# Designing a nanobody against an Acidobacteriota cytochrome c

The target is cytochrome c from Acidobacteriota: MTNRRLGALAALLSLAPLPLLAAEPSRSETWMTYCAVCHGDDGKAQTEKGKEKGARDLTNRKWQDSVDDPRLLKSITKGRDKMPAFGKKLTAEEIQALVEEVRAIGGKKGS

The starting nanobody, numbered sequentially rather than by an antibody scheme: QVQLQESGGGLVQPGGSLRLSCAASGTTYPITYMGWYRQAPGKERELVASIWGPESTDYAESVEGRFTISRDNVKNTLYLQMNSLKPEDTAMYYCRDEVRRSWGQGTQVTVSS

Modelled complex:
């Protein structure tokens, strides 16, 4: 007499937490107001003004790796070539946020 | 996704006026760099006017002095005031978000006697 009970294991429904959506980067209002005219919302500088002014394609990873954050901060604050200076229009905190936004456009690695 | 809807086209006699509107939706930010384009039958689409700042506008030579581009940031709406209309202004008129490179569906302007 061998009684083997087949126990049905009730699978515990794991409550997978709803993913807390990380704030998907929509472009900041500061970016859309001052930067997107030349760099675009995607950072590729494919707007007509961006092409006219020779604006940098910020999505280029080789360029992203070749420039450090202090250089980005200085370029935004003081201008560079045909890019205007924003040091009088924006606070240091806003400019620092733009440096971070430039890095996010480049794919977020190595930021 | 920005969506653009033009309106205000119609039939008008030479010398008349129309005001085109382009309502933008699907964004929480002002659209700061926009353009009006037109395409006549059998011709390529051409830029008519663009705006990228409060005092930063460009016009095609053929419309300068007659057309005015403007923007209402509260309504998120682009305008083209067209005065002294000529038969050669007959075309489908499109607005464009120049940053996102998105097009509206167009509004017809017909100038004929």
């Amino acid at each position: 007499m061998t009684n083997r009970r087949l126990g049905a294991l009730a699978a515990l429904l794991s409550l997978a937490p709803l993913p807390l959506l990380a704030a998907e980067p929509s472009r900041s209002e500061t970016w859309m107001t001052y930067c997107a005219v030349c760099h675009g919302d995607d950072g590729k500088a494919q707007t007509e003004k961006g092409k006219e002014k020779g604006a940098r394609d910020l999505t280029n990873r080789k360029w992203q790796d070749s420039v450090d954050d202090p250089r980005l901060l200085k370029s935004i604050t003081k201008g560079r070539d045909k890019m205007p200076a924003f040091g009088k229009k924006l606070t240091a905190e806003e400019i620092q946020a733009l440096v971070e936004e430039v890095r996010a456009i480049g794919g977020k690695k190595g930021s | 996704q920005v969506q653009l809807q033009e309106s205000g086209g119609g039939l008008v006699q030479p010398g008349g006026s129309l005001r085109l509107s382009c309502a933008a939706s699907g964004t929480t930010y002002p659209i700061t760099y926009m353009g009006w384009y037109r395409q006549a039958p059998g011709k390529e689409r051409e830029l008519v006017a663009s705006i990228w700042g409060p005092e930063s506008t460009d016009y095609a030579e053929s419309v300068e002095g007659r057309f005015t581009i403007s923007r209402d940031n509260v309504k998120n709406t682009l305008y083209l005031q067209m005065n002294s209309l000529k038969p050669e202004d007959t075309a489908m008129y499109y607005c464009r978000d120049e940053v996102r490179r998105s097009w509206g569906q167009g509004t017809q302007v017909t100038v004929s006697s």

Every structure and outcome here is a computed view of the interface, not a laboratory result.

## The CDR loops around target Glu29 and Lys49

Step 1. The Y29D/R100T variant's predicted grip is far looser than that of its parent, the starting design. Binder Tyr29 lies against target Arg27, Ser28, Glu29 and Met32 and hydrogen-bonds to the Arg27 backbone, while binder Arg100 only grazes the target. The variant has no reliable placement. Swapping a broad ring for a short acid near target Glu29 may be the cost.

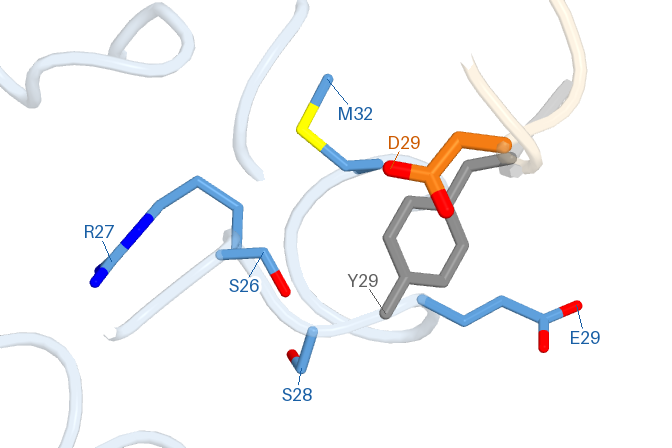
Y29D overlaid on the parent's pose by target Arg27, Glu29 and Met32, with the old side chain gray, the new orange and the target blue. Dashes in these pictures mark polar contacts in a single prediction; the discussion ignores those that don't recur across predictions.

Step 2. For Y33R/R100H, the prediction is greatly weakened binding. Binder Tyr33 rests on target Val37, Thr47 and Lys49, and the variant finds no convincing pose. Arginine would put a positive charge beside that lysine, though the loss of binder Arg100 may also count.

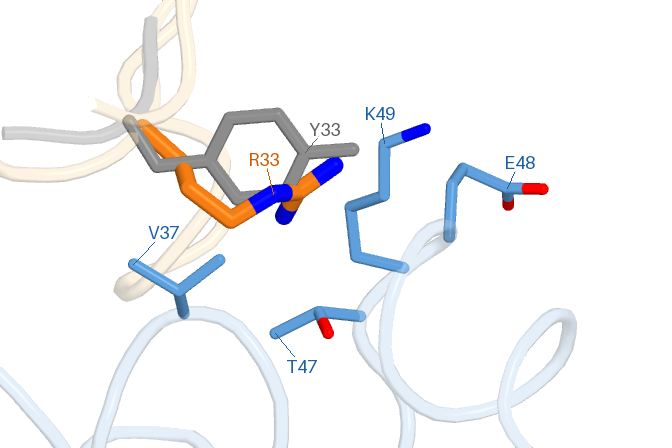
Y33R overlaid on the parent's pose near target Val37, Thr47 and Lys49.

Step 3. Introducing P30R/R101F increases predicted affinity, and this variant becomes the parent. Binder Pro30 has no stable contact, whereas Arg30 forms a salt bridge with target Glu29. Binder Phe101 brushes target Gln46 and Thr47, where arginine brushed only Gln46, and binder Tyr29 gains a hydrogen bond to the target's Pro25 backbone. The charge pair is a plausible contributor, but neither replacement is tested alone.

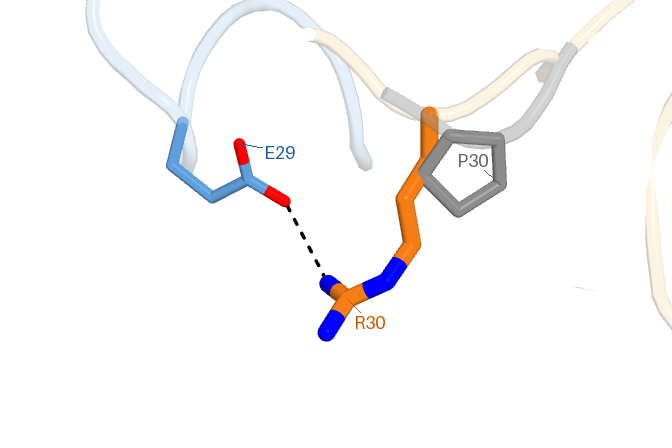
P30R beside target Glu29.

Step 4. Y33F/D58E gives severely impaired binding in the model, so the parent stays. No dependable pose emerges. Phenylalanine keeps binder Tyr33's ring but lacks its hydroxyl, and glutamate lengthens binder Asp58, which here only skims target Lys49. Both changes border that lysine, so their effects cannot be separated.

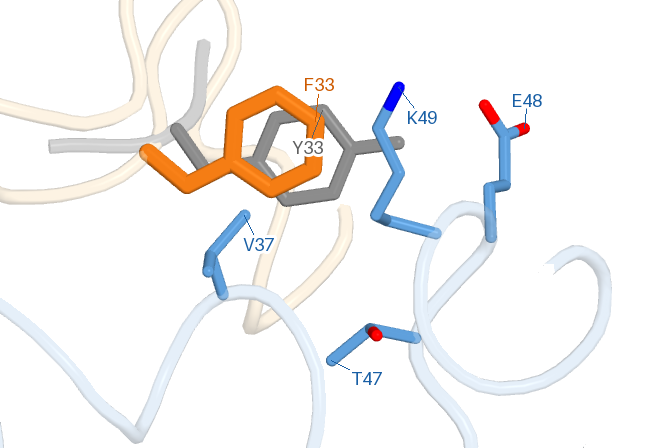
Y33F near target Val37, Thr47 and Lys49.

Step 5. Set against the parent, R30F/F101L is expected to bind far more weakly. Its placement is uncertain. Phenylalanine cannot reproduce binder Arg30's salt bridge to target Glu29, and leucine offers less surface than binder Phe101 toward target Gln46 and Thr47.

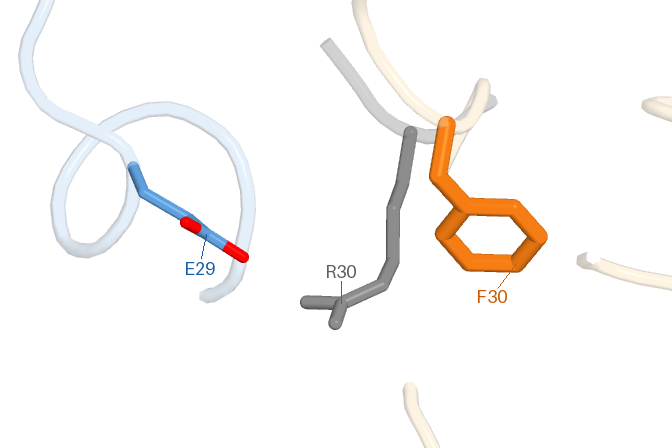
R30F beside target Glu29.

## CDR3 and its neighbors near target Ala36 to Glu48

Step 6. The E98N/V99I variant's modelled grip is far tighter, making it the new parent. Binder Ile99 covers target Ala36, Gly40 and Asp41 as valine did, perhaps more snugly with its extra carbon. Binder Glu98 grazes target Thr47, and Asn98 grazes Glu48 as well. Binder Arg96 gains a salt bridge to that glutamate, possibly because removing a nearby negative charge eases the approach. The gain comes even though binder Tyr29 loses its contacts with target Pro25 and Arg27.

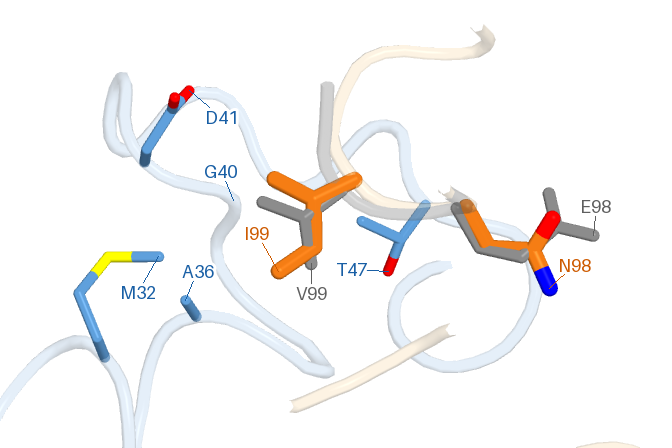
V99I and E98N near target Ala36, Gly40, Asp41 and Thr47.

Step 7. With P54S/I99N, computed binding falls far below the parent's. Binder Pro54 sits against target Tyr34, and binder Ile99 against the patch around Ala36. Both replacements turn nonpolar contacts polar, which may be why no trustworthy pose remains.

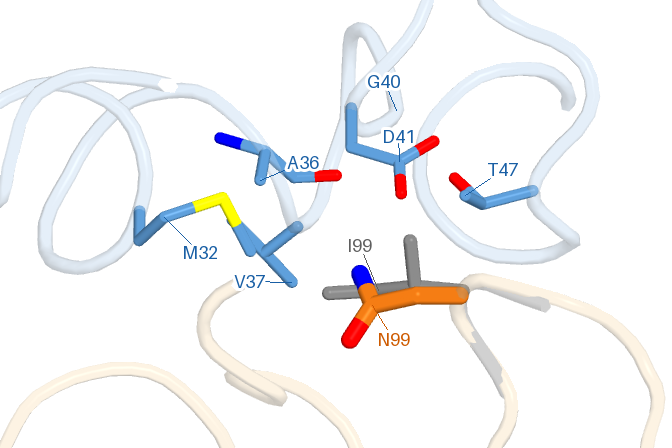
I99N overlaid on the parent's pose near target Ala36, Gly40 and Asp41.

## CDR1 and CDR2 along the target's helical face

Step 8. Introducing Y29W/T32Y leaves predicted affinity about unchanged, and the parent is kept. At binder position 29, tryptophan loses tyrosine's contact with target Met32. Binder Tyr32 gives up threonine's hydrogen bond to the Met32 backbone, but bonds to target Glu29 and lies against Glu29, Met32 and Thr33. Gains and losses may cancel.

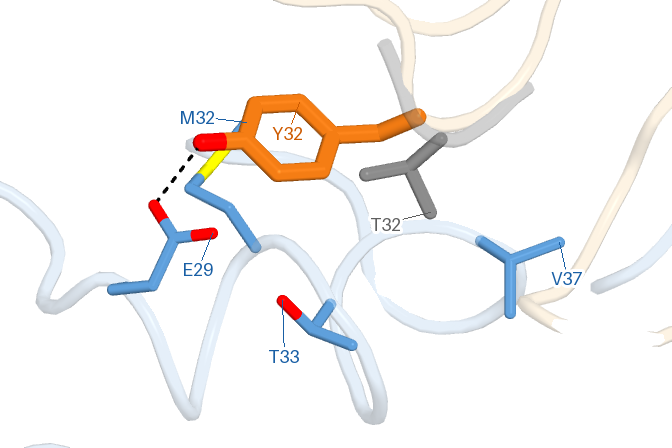
T32Y near target Glu29, Met32 and Thr33.

Step 9. The model gives T32K/P54Y heavily impaired binding. It cannot place the variant with confidence. Lysine removes the compact binder Thr32 that hydrogen-bonds to target Met32, while tyrosine is much bulkier than the binder proline touching target Tyr34.

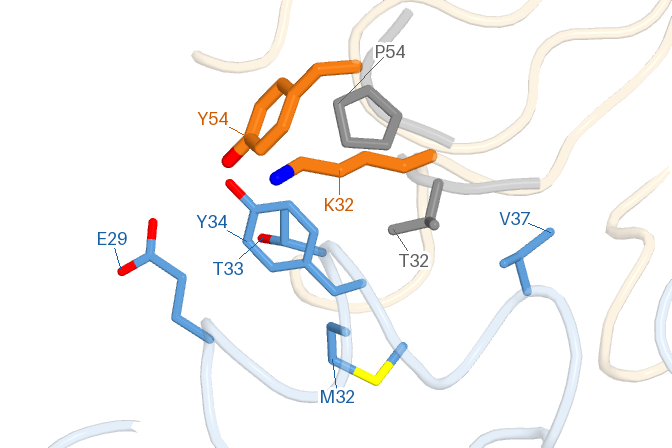
T32K and P54Y overlaid on the parent's pose near target Met32 and Tyr34.

Step 10. Compared with the parent, Y33D/R100K is predicted to bind much more weakly. In this parent, binder Tyr33 adds a hydrogen bond to the target's Lys49 backbone, and binder Arg100 forms a salt bridge with target Asp41. The variant has no settled pose. Although both new charges look complementary, aspartate lacks the ring and lysine lacks arginine's broad bonding group, suggesting that charge alone is not enough.

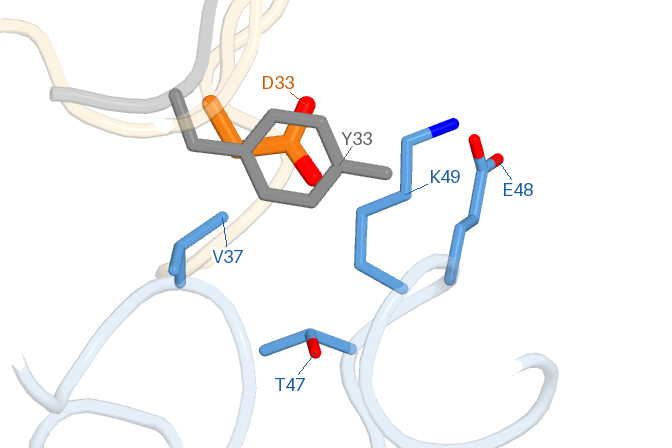
Y33D near target Val37, Thr47 and Lys49.

Step 11. The T32F/P54Y variant's computed grip is looser than the parent's. Binder Phe32 lies against target Met32 and Thr33 but loses threonine's backbone hydrogen bond, and binder Tyr54 does not maintain proline's contact with target Tyr34. Since step 9 shares P54Y and fares worse, phenylalanine appears to suit position 32 better than lysine.

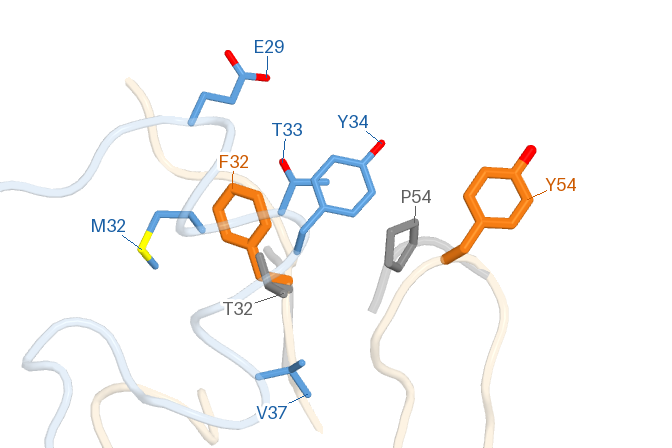
T32F and P54Y near target Met32, Thr33 and Tyr34.

## The aromatic contacts and surrounding charges

Step 12. For W52R/R100V, predicted binding is sharply weakened. Binder Trp52 rests on target Val37 and Lys49, and the variant lacks a credible pose. Arginine brings like charge toward that lysine, while valine cannot preserve binder Arg100's salt bridge to target Asp41. Either could matter.

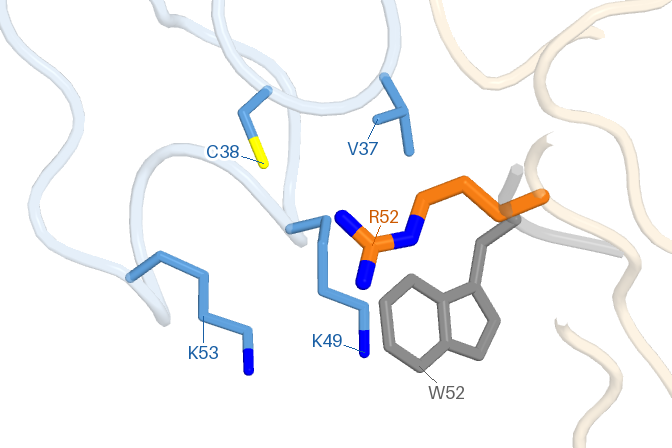
W52R overlaid on the parent's pose near target Val37 and Lys49.

Step 13. Introducing Y29A/Y33R greatly decreases expected affinity. The pose is unresolved. Alanine strips away binder Tyr29's ring at target Met32, and arginine again displaces binder Tyr33 beside target Lys49. Step 8 tolerates losing the former contact, so Y33R is the likelier cause.

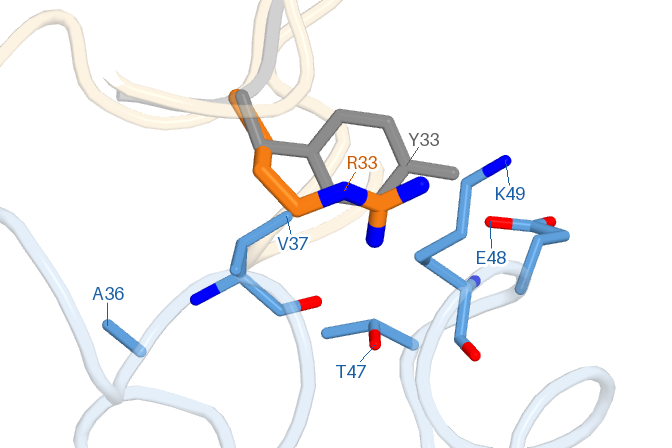
Y33R overlaid on the parent's pose near target Val37, Thr47 and Lys49.

Step 14. R30K/Y33F shows impaired binding in the model. Binder Lys30 does not hold arginine's salt bridge to target Glu29. Binder Phe33 still lies on target Val37, Thr47 and Lys49, but loses the hydrogen bond to the Lys49 backbone. Binder Arg100 gains packing on target Asp41, apparently too little to offset two lost polar contacts.

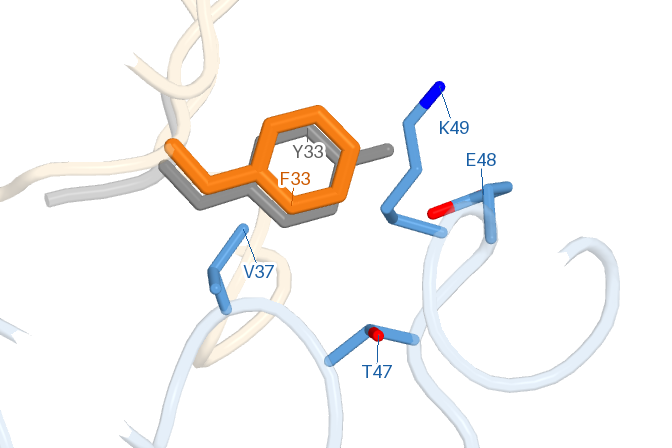
Y33F against target Val37, Thr47 and Lys49.

Step 15. Next to the parent, T32W/F101L is modelled as a far weaker binder. No clear placement emerges. Tryptophan may be too large in place of binder Thr32 at target Met32, although smaller rings fit there. Leucine also removes binder Phe101's ring, which in this parent sits against target Gln46 and Thr47.

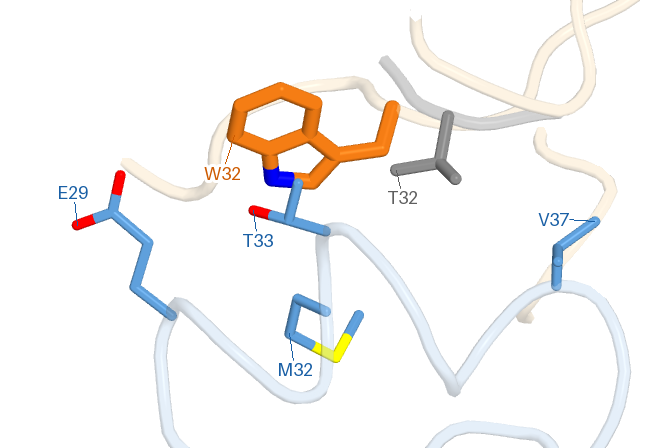
T32W near target Glu29, Met32 and Thr33.

Step 16. The Y29N/R96I variant's predicted grip is much looser. Its pose is unreliable. Asparagine shrinks the binder side chain touching target Met32, and isoleucine cannot replace binder Arg96's salt bridge to target Glu48. That bridge appeared alongside the gain in step 6, which makes its loss a reasonable suspect.

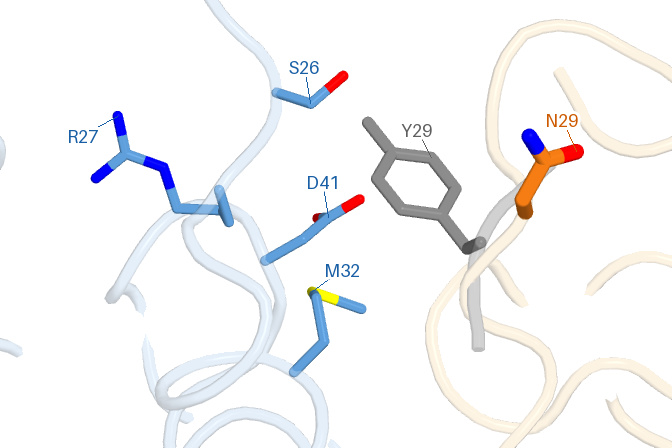
Y29N overlaid on the parent's pose near target Arg27 and Met32.

Step 17. With P54S/F101V, computed binding is far weaker than the parent's. Binder Ser54 loses proline's contact with target Tyr34, and binder Val101 loses phenylalanine's contacts with target Gln46 and Thr47. The smaller side chains seem unable to supply the same packing surface.

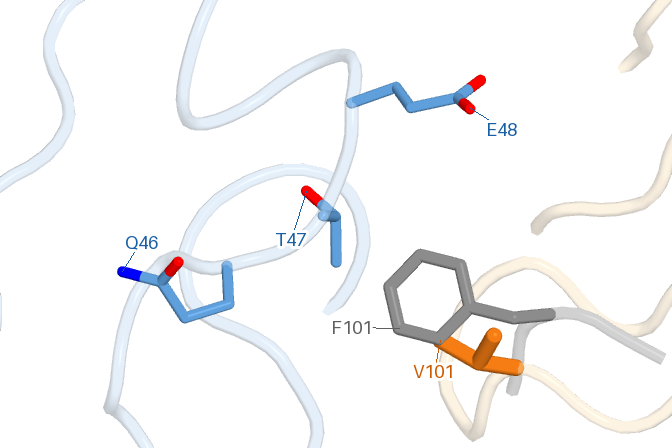
F101V near target Gln46, Thr47 and Glu48.

Step 18. Introducing Y29F/Y33W lowers predicted affinity by a wide margin. The variant cannot be placed reliably. Phenylalanine removes only a hydroxyl from binder Tyr29, but tryptophan changes both the size and the hydrogen-bonding geometry of binder Tyr33. The site by target Val37, Thr47 and Lys49 may need tyrosine's particular shape.

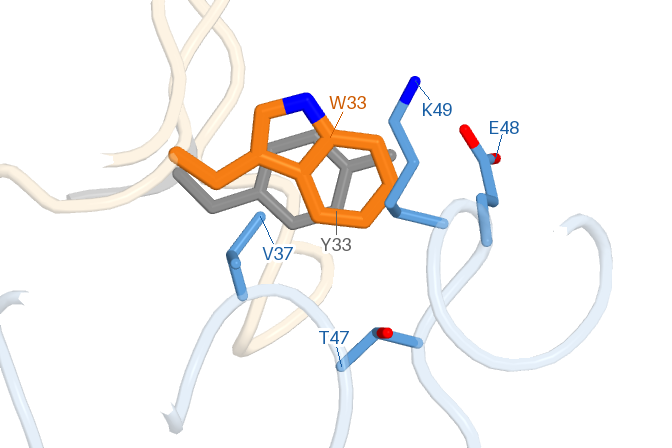
Y33W near target Val37, Thr47 and Lys49.

## What this target wants from a binder

The best design comes from step 6 and carries P30R/E98N/V99I/R101F. It is predicted to bind far better than the start, with moderate confidence in its interface.

Its sequence: QVQLQESGGGLVQPGGSLRLSCAASGTTYRITYMGWYRQAPGKERELVASIWGPESTDYAESVEGRFTISRDNVKNTLYLQMNSLKPEDTAMYYCRDNIRFSWGQGTQVTVSS

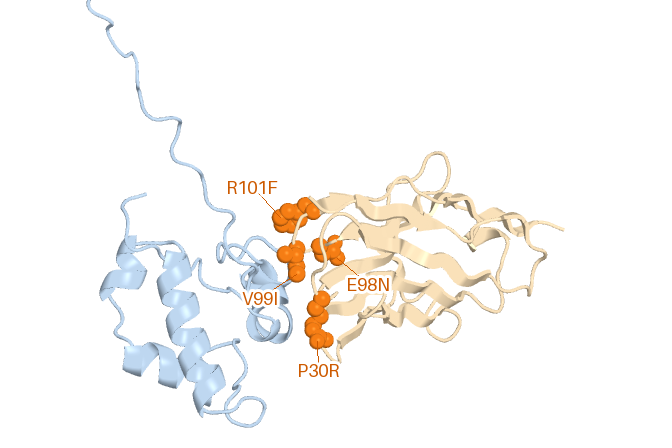
The final complex, with the target pale blue, the binder pale orange and the side chains that differ from the start as orange spheres.

The predictions favor an aromatic center, with binder Tyr33 and Trp52 on target Val37 and Lys49, and Tyr33 also bonding to the Lys49 backbone. Around it, they favor binder Ile99 over target Ala36, Gly40 and Asp41, binder Phe101 on target Gln46 and Thr47, and binder Pro54 on target Tyr34.

Four salt bridges complete the modelled interface. Binder Arg30, Arg96 and Arg100 pair with target Glu29, Glu48 and Asp41, respectively, and binder Asp58 pairs with target Lys49. Neutral asparagine accompanies the best result at binder position 98. Binder Tyr29 and Thr32 meet target Met32 and have some latitude, since a tryptophan and tyrosine pair does about as well there.

The predictions argue against replacing binder Tyr33, even with another ring, exchanging the bridging arginines, even for lysine, or adding positive charge beside target Lys49. They also disfavor a polar residue at binder position 99, a smaller one at 101, and serine or tyrosine at 54. Because every step changes two residues, these preferences for single positions remain inferences.